# A nanobody against an NTF2 family protein from an Acidimicrobiia bacterium

The binder covers a helical face of this nuclear transport factor 2 (NTF2) family protein, along with a short strand and neighbouring loops. The helix presents several alanines between charged and polar residues, and the loops are rich in glycine and proline. The structures and binding changes described here are all computed, not measured.

Target sequence: MTTAERPITESRIREFFDACNAGDVDAIASFFTHDAVYYGSLGPDDDGTAYRGVDEVRAGMAAFLGNYRDAHYSDVSVHVLGDRGFATWTFSGVPPSGEPFRYRGVDILEFAGNLIKKKDAFRKERTEPTGR

Starting nanobody sequence: QVQLVESGGGLVQAGGSLRLSCAASGSTFSIKLNGWYRQAPGKERELVAAIVVGNGKTYYADSVKGRFTISRDNAKNTVYLQMNSLKPEDTAVYYCAAVSWITGIRYWGQGTQVTVSS

Backbone model:
Amino acid sequence: MTTAERPITESRIREFFDACNAGDVDAIASFFTHDAVYYGSLGPDDDGTAYRGVDEVRAGMAAFLGNYRDAHYSDVSVHVLGDRGFATWTFSGVPPSGEPFRYRGVDILEFAGNLIKKKDAFRKERTEPTGR
Amino acid sequence: QVQLVESGGGLVQAGGSLRLSCAASGSTFSIKLNGWYRQAPGKERELVAAIVVGNGKTYYADSVKGRFTISRDNAKNTVYLQMNSLKPEDTAVYYCAAVSWITGIRYWGQGTQVTVSS
Repeated sequence: MTTAERPITESRIREFFDACNAGDVDAIASFFTHDAVYYGSLGPDDDGTAYRGVDEVRAGMAAFLGNYRDAHYSDVSVHVLGDRGFATWTFSGVPPSGEPFRYRGVDILEFAGNLIKKKDAFRKERTEPTGR
Repeated sequence: QVQLVESGGGLVQAGGSLRLSCAASGSTFSIKLNGWYRQAPGKERELVAAIVVGNGKTYYADSVKGRFTISRDNAKNTVYLQMNSLKPEDTAVYYCAAVSWITGIRYWGQGTQVTVSS
């Protein structure tokens, strides 16, 4: 049985986040189908900025993680039901502006076998305490 | 607001080389990813090469690996695509792209035509 033919598990999705935390871009890409889509949590469209196909997903994930010092997912909670699931997490890092930040977020996931077909990312928007 | 201007396209014989340039202006400090895309007639736009601004790592489509090289001159805010061993299948409009780490917006240049004759 090939990796793609086995059902997705919560443990498999935690391995994906472990690959993200290791900065292992090739491992990250290996979790996606060839035709996968990643909807970023930022962007001007209803779906944010979309990265379509595994090559673009690889570049988008690498850029997201690579532009932050100490990029890290913590408090990862994964729930899988059939070919759908979600993961909640806290993301932290230091962007080029220099101010450390953290926010909570969720990935809404669709799977094909044990691979990710869609990763739709949402984040809690952080506002200034006085500039809501 | 990021503006991108491509240059360096043209007509070249198969086996030849071209170097594309993409100059960025505006809020260039916000760019996290530069990419070169191409679109042949009747086909969808596809990613050819990408470079991550933060760490300089590069990524290539399988069809161009070993033939094309993406690079960036940070001082000039300019990204390049060196295209060697060109094939007729590389004929396309090539687009420069940039993604902001602040807004997530992906910016596009106007495109530059590359035509590879057999």

Residues are numbered sequentially along each chain, with no antibody numbering scheme. Every swap is in the binder, and each variant is built on and compared with the running best, initially the starting nanobody.

## The helix face and the CDR3 contacts

The first variant is Val52→Ile + Thr103→Ser. Val52, in CDR2, rests on target Ala62 and Ala63, while Thr103, in CDR3, makes a backbone-to-backbone hydrogen bond with target Gly43. The predicted outcome is a loss of binding. Both new residues keep the old contacts, which leaves the loss unexplained, and the pair is discarded.

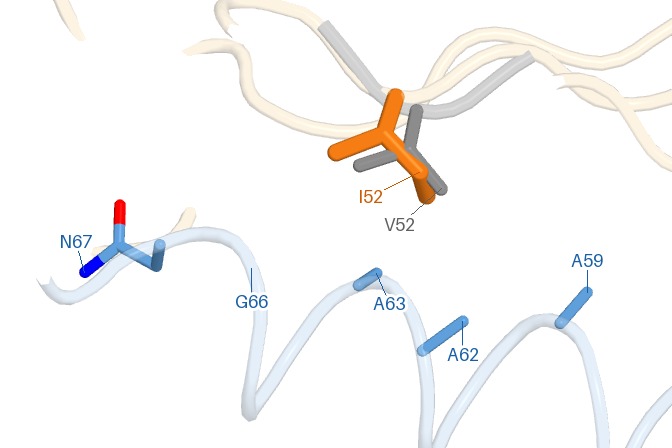
Val52→Ile beside target Ala62 and Ala63, with the old side chain gray, the new one orange and target residues blue, as in all the close-ups. The close-ups each come from a single predicted structure, whose polar contacts are dashed; the text follows the consensus of the predictions, so the two can differ.

Leu33→Arg + Tyr59→Asn changes two residues facing the helix. Leu33, in CDR1, lies against target Ala59 and Ala63, and Tyr59, in CDR2, covers target Val25, Arg58 and Ala62. Binding is expected to fall far below the running best. The variant has no reliable modelled pose and is dropped. A charge against the alanines and the loss of a broad ring are both plausible causes.

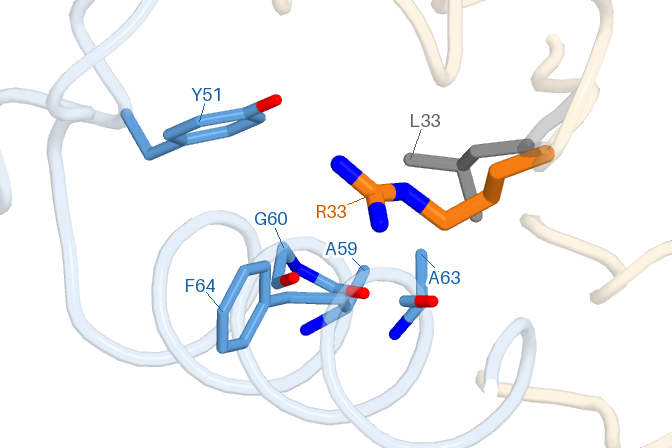
Leu33→Arg near target Ala59 and Ala63, with the variant laid onto the earlier design's pose.

Gly104→Pro + Ile105→Leu alters CDR3, where the Gly104 backbone hydrogen-bonds to target Thr49 and Ile105 leans on target Pro44. In this variant the modelled interaction is greatly weakened. Its placement is uncertain, and neither swap is kept. Proline restricts the backbone and has no amide hydrogen, so it may disturb the link to Thr49, although the leucine could also contribute.

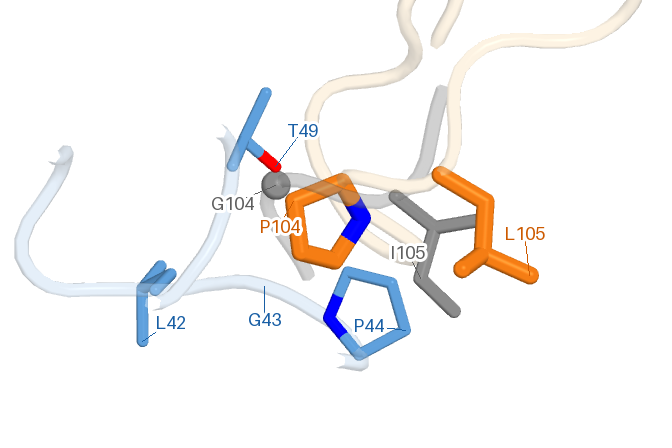
Gly104→Pro + Ile105→Leu with target Leu42, Gly43, Pro44 and Thr49.

Leu33→Asn + Ile102→Val replaces the leucine on target Ala59 and Ala63 and shortens a CDR3 residue that only grazes target Leu42. If these swaps are made, binding is likely to be poorer. No dependable pose emerges, and the pair is set aside. A polar amide is probably a poor partner for alanine methyl groups, but its effect cannot be separated from that of the valine.

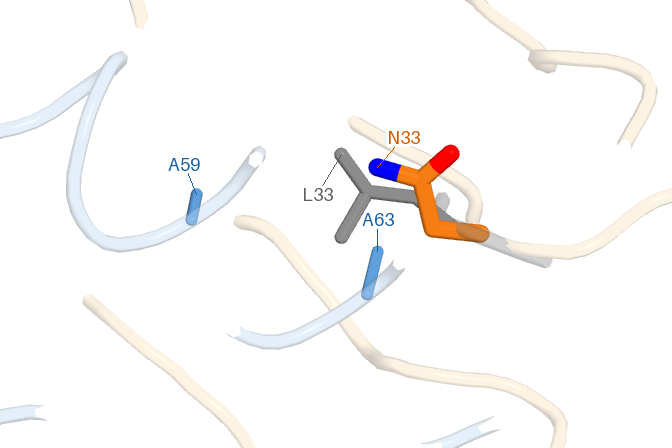
Leu33→Asn beside target Ala59 and Ala63.

Leu33→Val + Arg106→His combines a smaller residue at the same alanine patch with a change in CDR3. There, Arg106 touches target Thr49, hydrogen-bonds to the Ala50 backbone and forms a salt bridge with Glu56. This sequence is predicted to bind much more loosely. Its pose is unresolved, and the starting design stands. Valine may fall short of the alanines, and histidine, shorter than arginine and mostly uncharged, is unlikely to sustain the salt bridge.

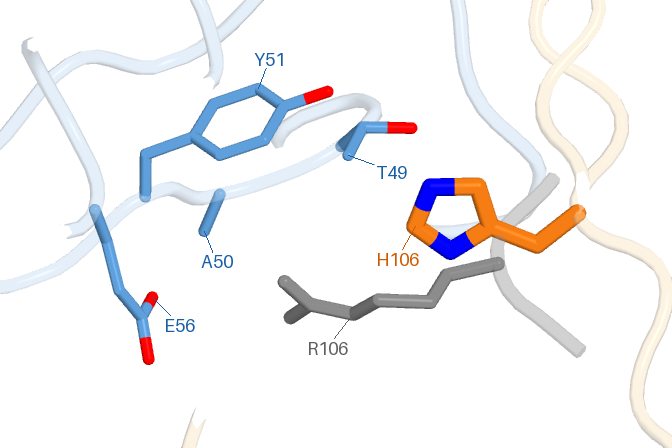
Arg106→His with target Thr49, Ala50, Tyr51 and Glu56.

## Around the target's Leu42 loop

Gly104→Glu adds a side chain where the binder has only a backbone hydrogen bond to target Thr49. The computed verdict is beneficial. Glu104 keeps that bond and lies against target Leu42, while the Thr103 bond to target Gly43 and the Arg106 contact with target Thr49 disappear. The glutamate's methylene groups probably supply packing that glycine cannot. This variant becomes the running best.

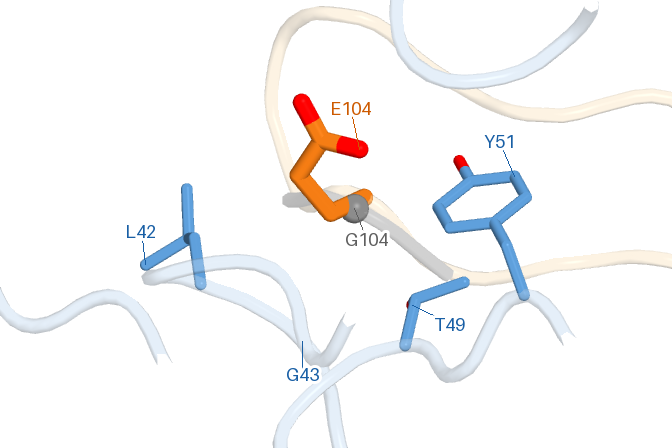
Gly104→Glu with target Leu42, Gly43, Thr49 and Tyr51.

Asn55→Leu + Ile102→Thr changes two peripheral residues: Asn55, in CDR2, skims target Gly66, and Ile102 skims target Leu42. The predicted outcome is a large loss of binding. The variant cannot be placed with confidence and is dropped. Such faint original contacts do not account for so large a loss, and an effect on the shape of the binder's loops is only a possibility.

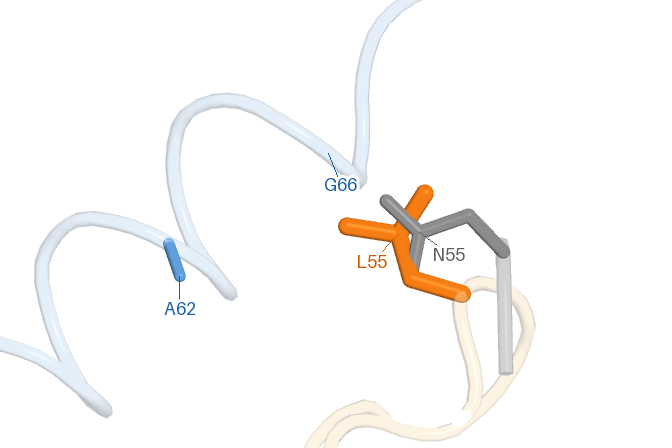
Asn55→Leu near target Ala62 and Gly66.

Ile102→Met + Glu104→Gly replaces the isoleucine at the edge of target Leu42 and removes the glutamate side chain resting on it. Binding is expected to decrease relative to the running best. Met102 makes only marginal contact, and Gly104 keeps the Thr49 bond but loses the Leu42 packing. The earlier Thr103 and Arg106 contacts return, while binder Trp101 loses a contact with target Ser97. Removing the glutamate is the likely cause, and the pair is not kept.

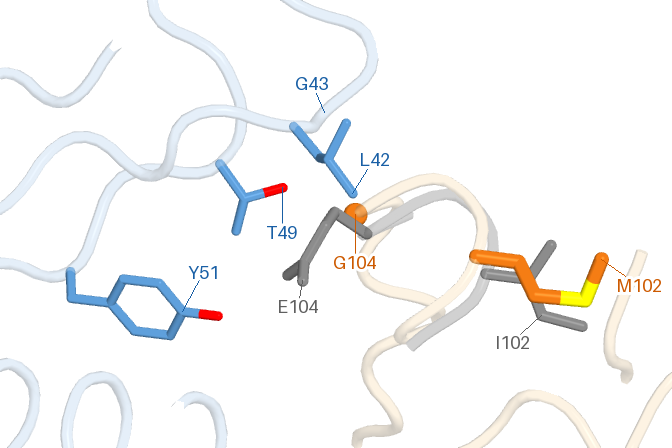
Ile102→Met + Glu104→Gly with target Leu42, Gly43, Thr49 and Tyr51.

Ile102→Glu + Glu104→Gly instead moves the acid two places along CDR3, from close against target Leu42 to its margin. The modelled interaction is weakened. Glu102 hardly reaches Leu42, and the same Thr103 and Arg106 contacts reappear. The benefit of glutamate thus seems to depend on its position more than on net charge, and the running best retains Ile102 and Glu104.

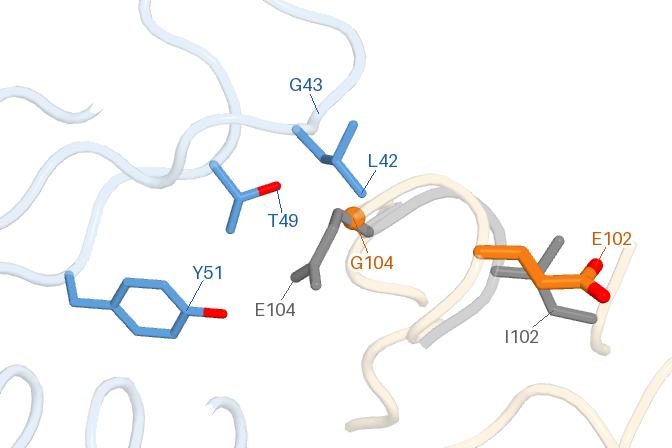
Ile102→Glu + Glu104→Gly with target Leu42, Gly43, Thr49 and Tyr51.

## Along the helix from Asn67 to Glu56

Lys32→Asn shortens a CDR1 side chain that lies across target Ala63 and Asn67. With this swap, binding is likely to be poorer. Asn32 trades that packing for a hydrogen bond to the Ala63 backbone. The Thr103 bond to target Gly43 returns, but binder Phe29 and Trp101 lose contacts with target Pro96 and Ser97, respectively. Lysine's long carbon chain may be worth more here than a polar bond, and the swap is discarded.

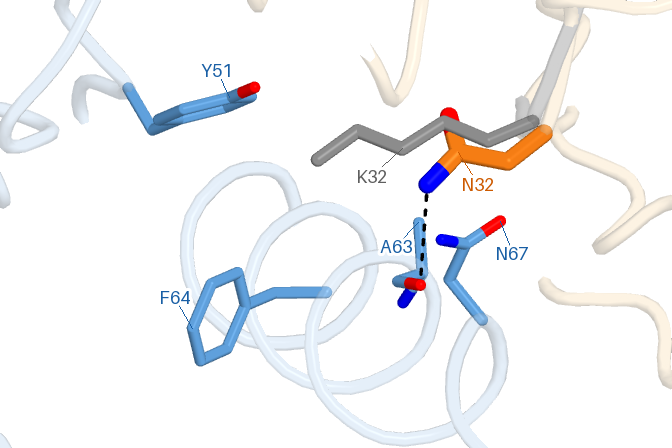
Lys32→Asn with target Tyr51, Ala63, Phe64 and Asn67.

Lys32→Phe + Ser100→Asp puts a ring in place of the lysine on target Ala63 and Asn67, and changes a CDR3 serine with no persistent target contact. This sequence is predicted to bind more tightly. Phe32 keeps both contacts and also reaches target Phe64, while Asp100 makes no lasting contact. Binder Glu104 gains packing on target Thr49 and a hydrogen bond to Tyr51, and the Thr103 bond to Gly43 returns, although the Phe29 and Trp101 contacts with target Pro96 and Ser97 are lost. Broader nonpolar coverage of the helix is a plausible reason, but neither swap is tested alone. Both are carried forward.

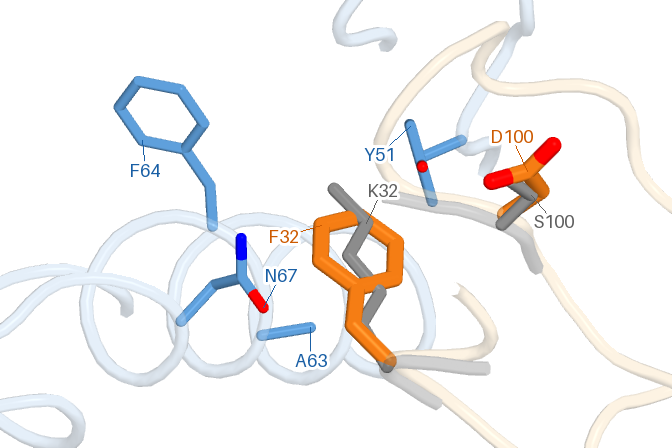
Lys32→Phe + Ser100→Asp with target Tyr51, Ala63, Phe64 and Asn67.

Arg106→Lys retains the positive charge of the residue that engages target Thr49, the Ala50 backbone and Glu56. The computed verdict is detrimental. Lysine makes all the same contacts, so they do not explain the loss. Arginine's flat guanidinium group may bridge the backbone and the acid with better geometry, and it stays.

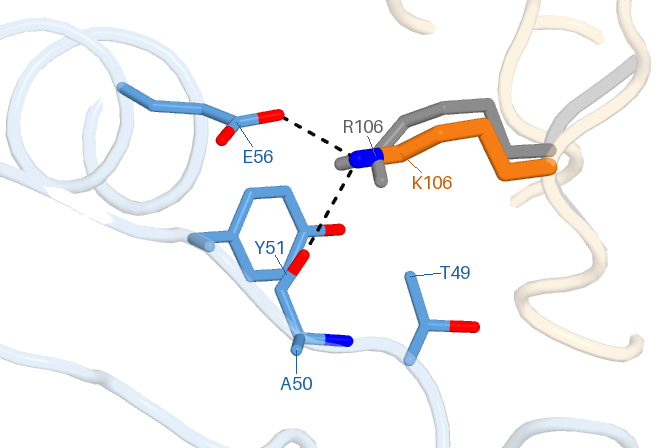
Arg106→Lys with target Thr49, Ala50, Tyr51 and Glu56.

Tyr59→Lys replaces the ring covering target Val25, Arg58 and Ala62. The predicted outcome is a large loss of binding. No trustworthy pose is found, and tyrosine is retained. Lysine lacks the broad packing surface and would bring a positive charge near Arg58. The earlier variant with asparagine here also lacks the ring, which supports packing as a shared cause.

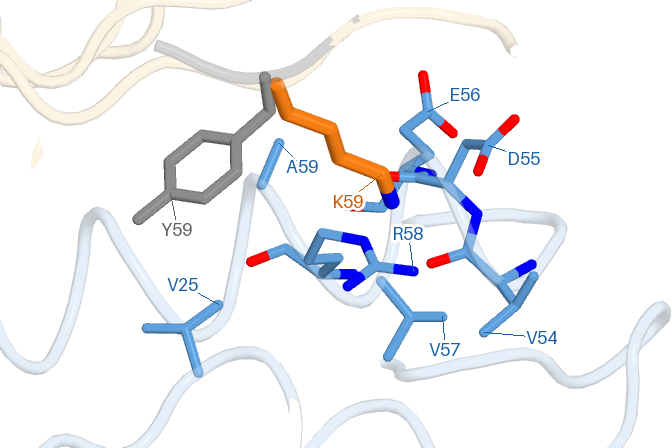
Tyr59→Lys near target Val25, Arg58 and Ala59, with the variant laid onto the earlier design's pose.

## The helix end and the Pro96 loop

Phe29→Ser + Gly54→Arg changes a CDR1 residue and a CDR2 residue, neither in steady contact with the target in the running best. Binding is expected to increase. Ser29 remains out of regular contact, whereas Arg54 hydrogen-bonds to the backbones of target Asn67 and Val94 and rests against Asn67 and Pro96. These links across the helix end and the adjacent loop probably outweigh the like charge of nearby target Arg69, though a contribution from Ser29 cannot be excluded. Both swaps join the running best.

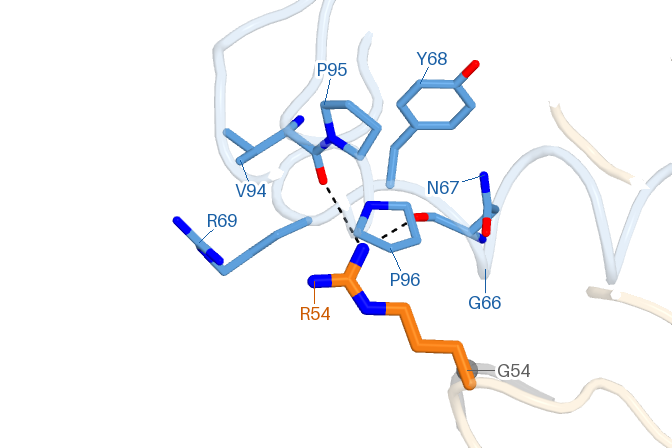
Gly54→Arg with target Asn67, Arg69, Val94 and Pro96.

Phe32→Asn + Arg54→Leu replaces the ring, now on target Ala63 and Asn67, and the arginine spanning target Asn67, Val94 and Pro96. The modelled interaction is greatly weakened. Asn32 hydrogen-bonds to Asn67 and the Ala63 backbone, and binder Glu104 gains a bond to the target's Leu42 backbone, but Leu54 only brushes Gly66, Asn67 and Pro96. Losing both the packing at position 32 and the arginine's bonds probably outweighs these additions. The pair is discarded.

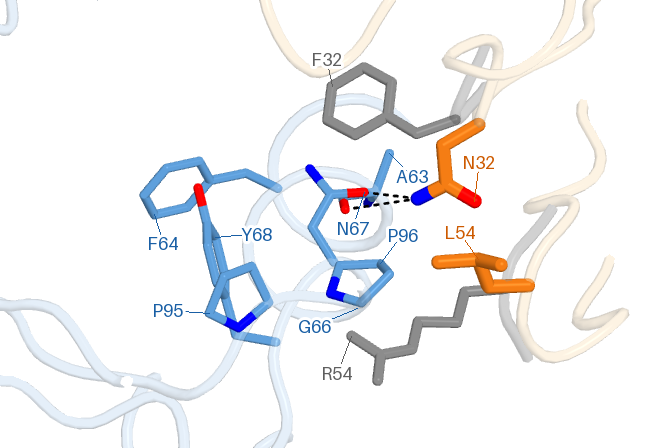
Phe32→Asn + Arg54→Leu with target Ala63, Gly66, Asn67 and Pro96.

## The interface as a whole

The best design overall carries Phe29→Ser + Lys32→Phe + Gly54→Arg + Ser100→Asp + Gly104→Glu. It is predicted to bind far better than the starting nanobody, with a confidently modelled interface.

Final nanobody sequence: QVQLVESGGGLVQAGGSLRLSCAASGSTSSIFLNGWYRQAPGKERELVAAIVVRNGKTYYADSVKGRFTISRDNAKNTVYLQMNSLKPEDTAVYYCAAVDWITEIRYWGQGTQVTVSS

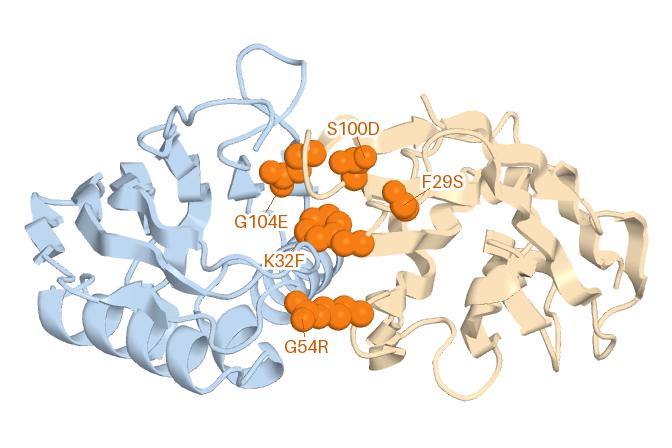
The whole final complex, with the target pale blue, the binder pale orange and the side chains that differ from the start as orange spheres.

On the target's helix, the predictions favor nonpolar and aromatic coverage: binder Phe32 on Ala63 and Asn67, Leu33 and Val52 on the alanines, and Tyr59 across Val25, Arg58 and Ala62. The evidence for Leu33 and Val52 comes only from paired swaps.

Around that core, they favor long side chains that both pack and hydrogen-bond. Binder Arg54 reaches the target's Asn67 and Val94 backbones, Glu104 engages Leu42, Thr49 and Tyr51, and Arg106 links Ala50 to Glu56. Binder Tyr37 and Leu47 also meet target Glu56, and Trp101 covers Pro95 and Pro96, but these positions are untested.

The predictions argue against asparagine at binder position 32, loss of the ring at 59, and even lysine at 106. Less certainly, they disfavor polar or smaller residues at 33, proline at 104 and leucine at 54. On this target, an extra hydrogen bond appears to be a poor exchange for packing against the helix.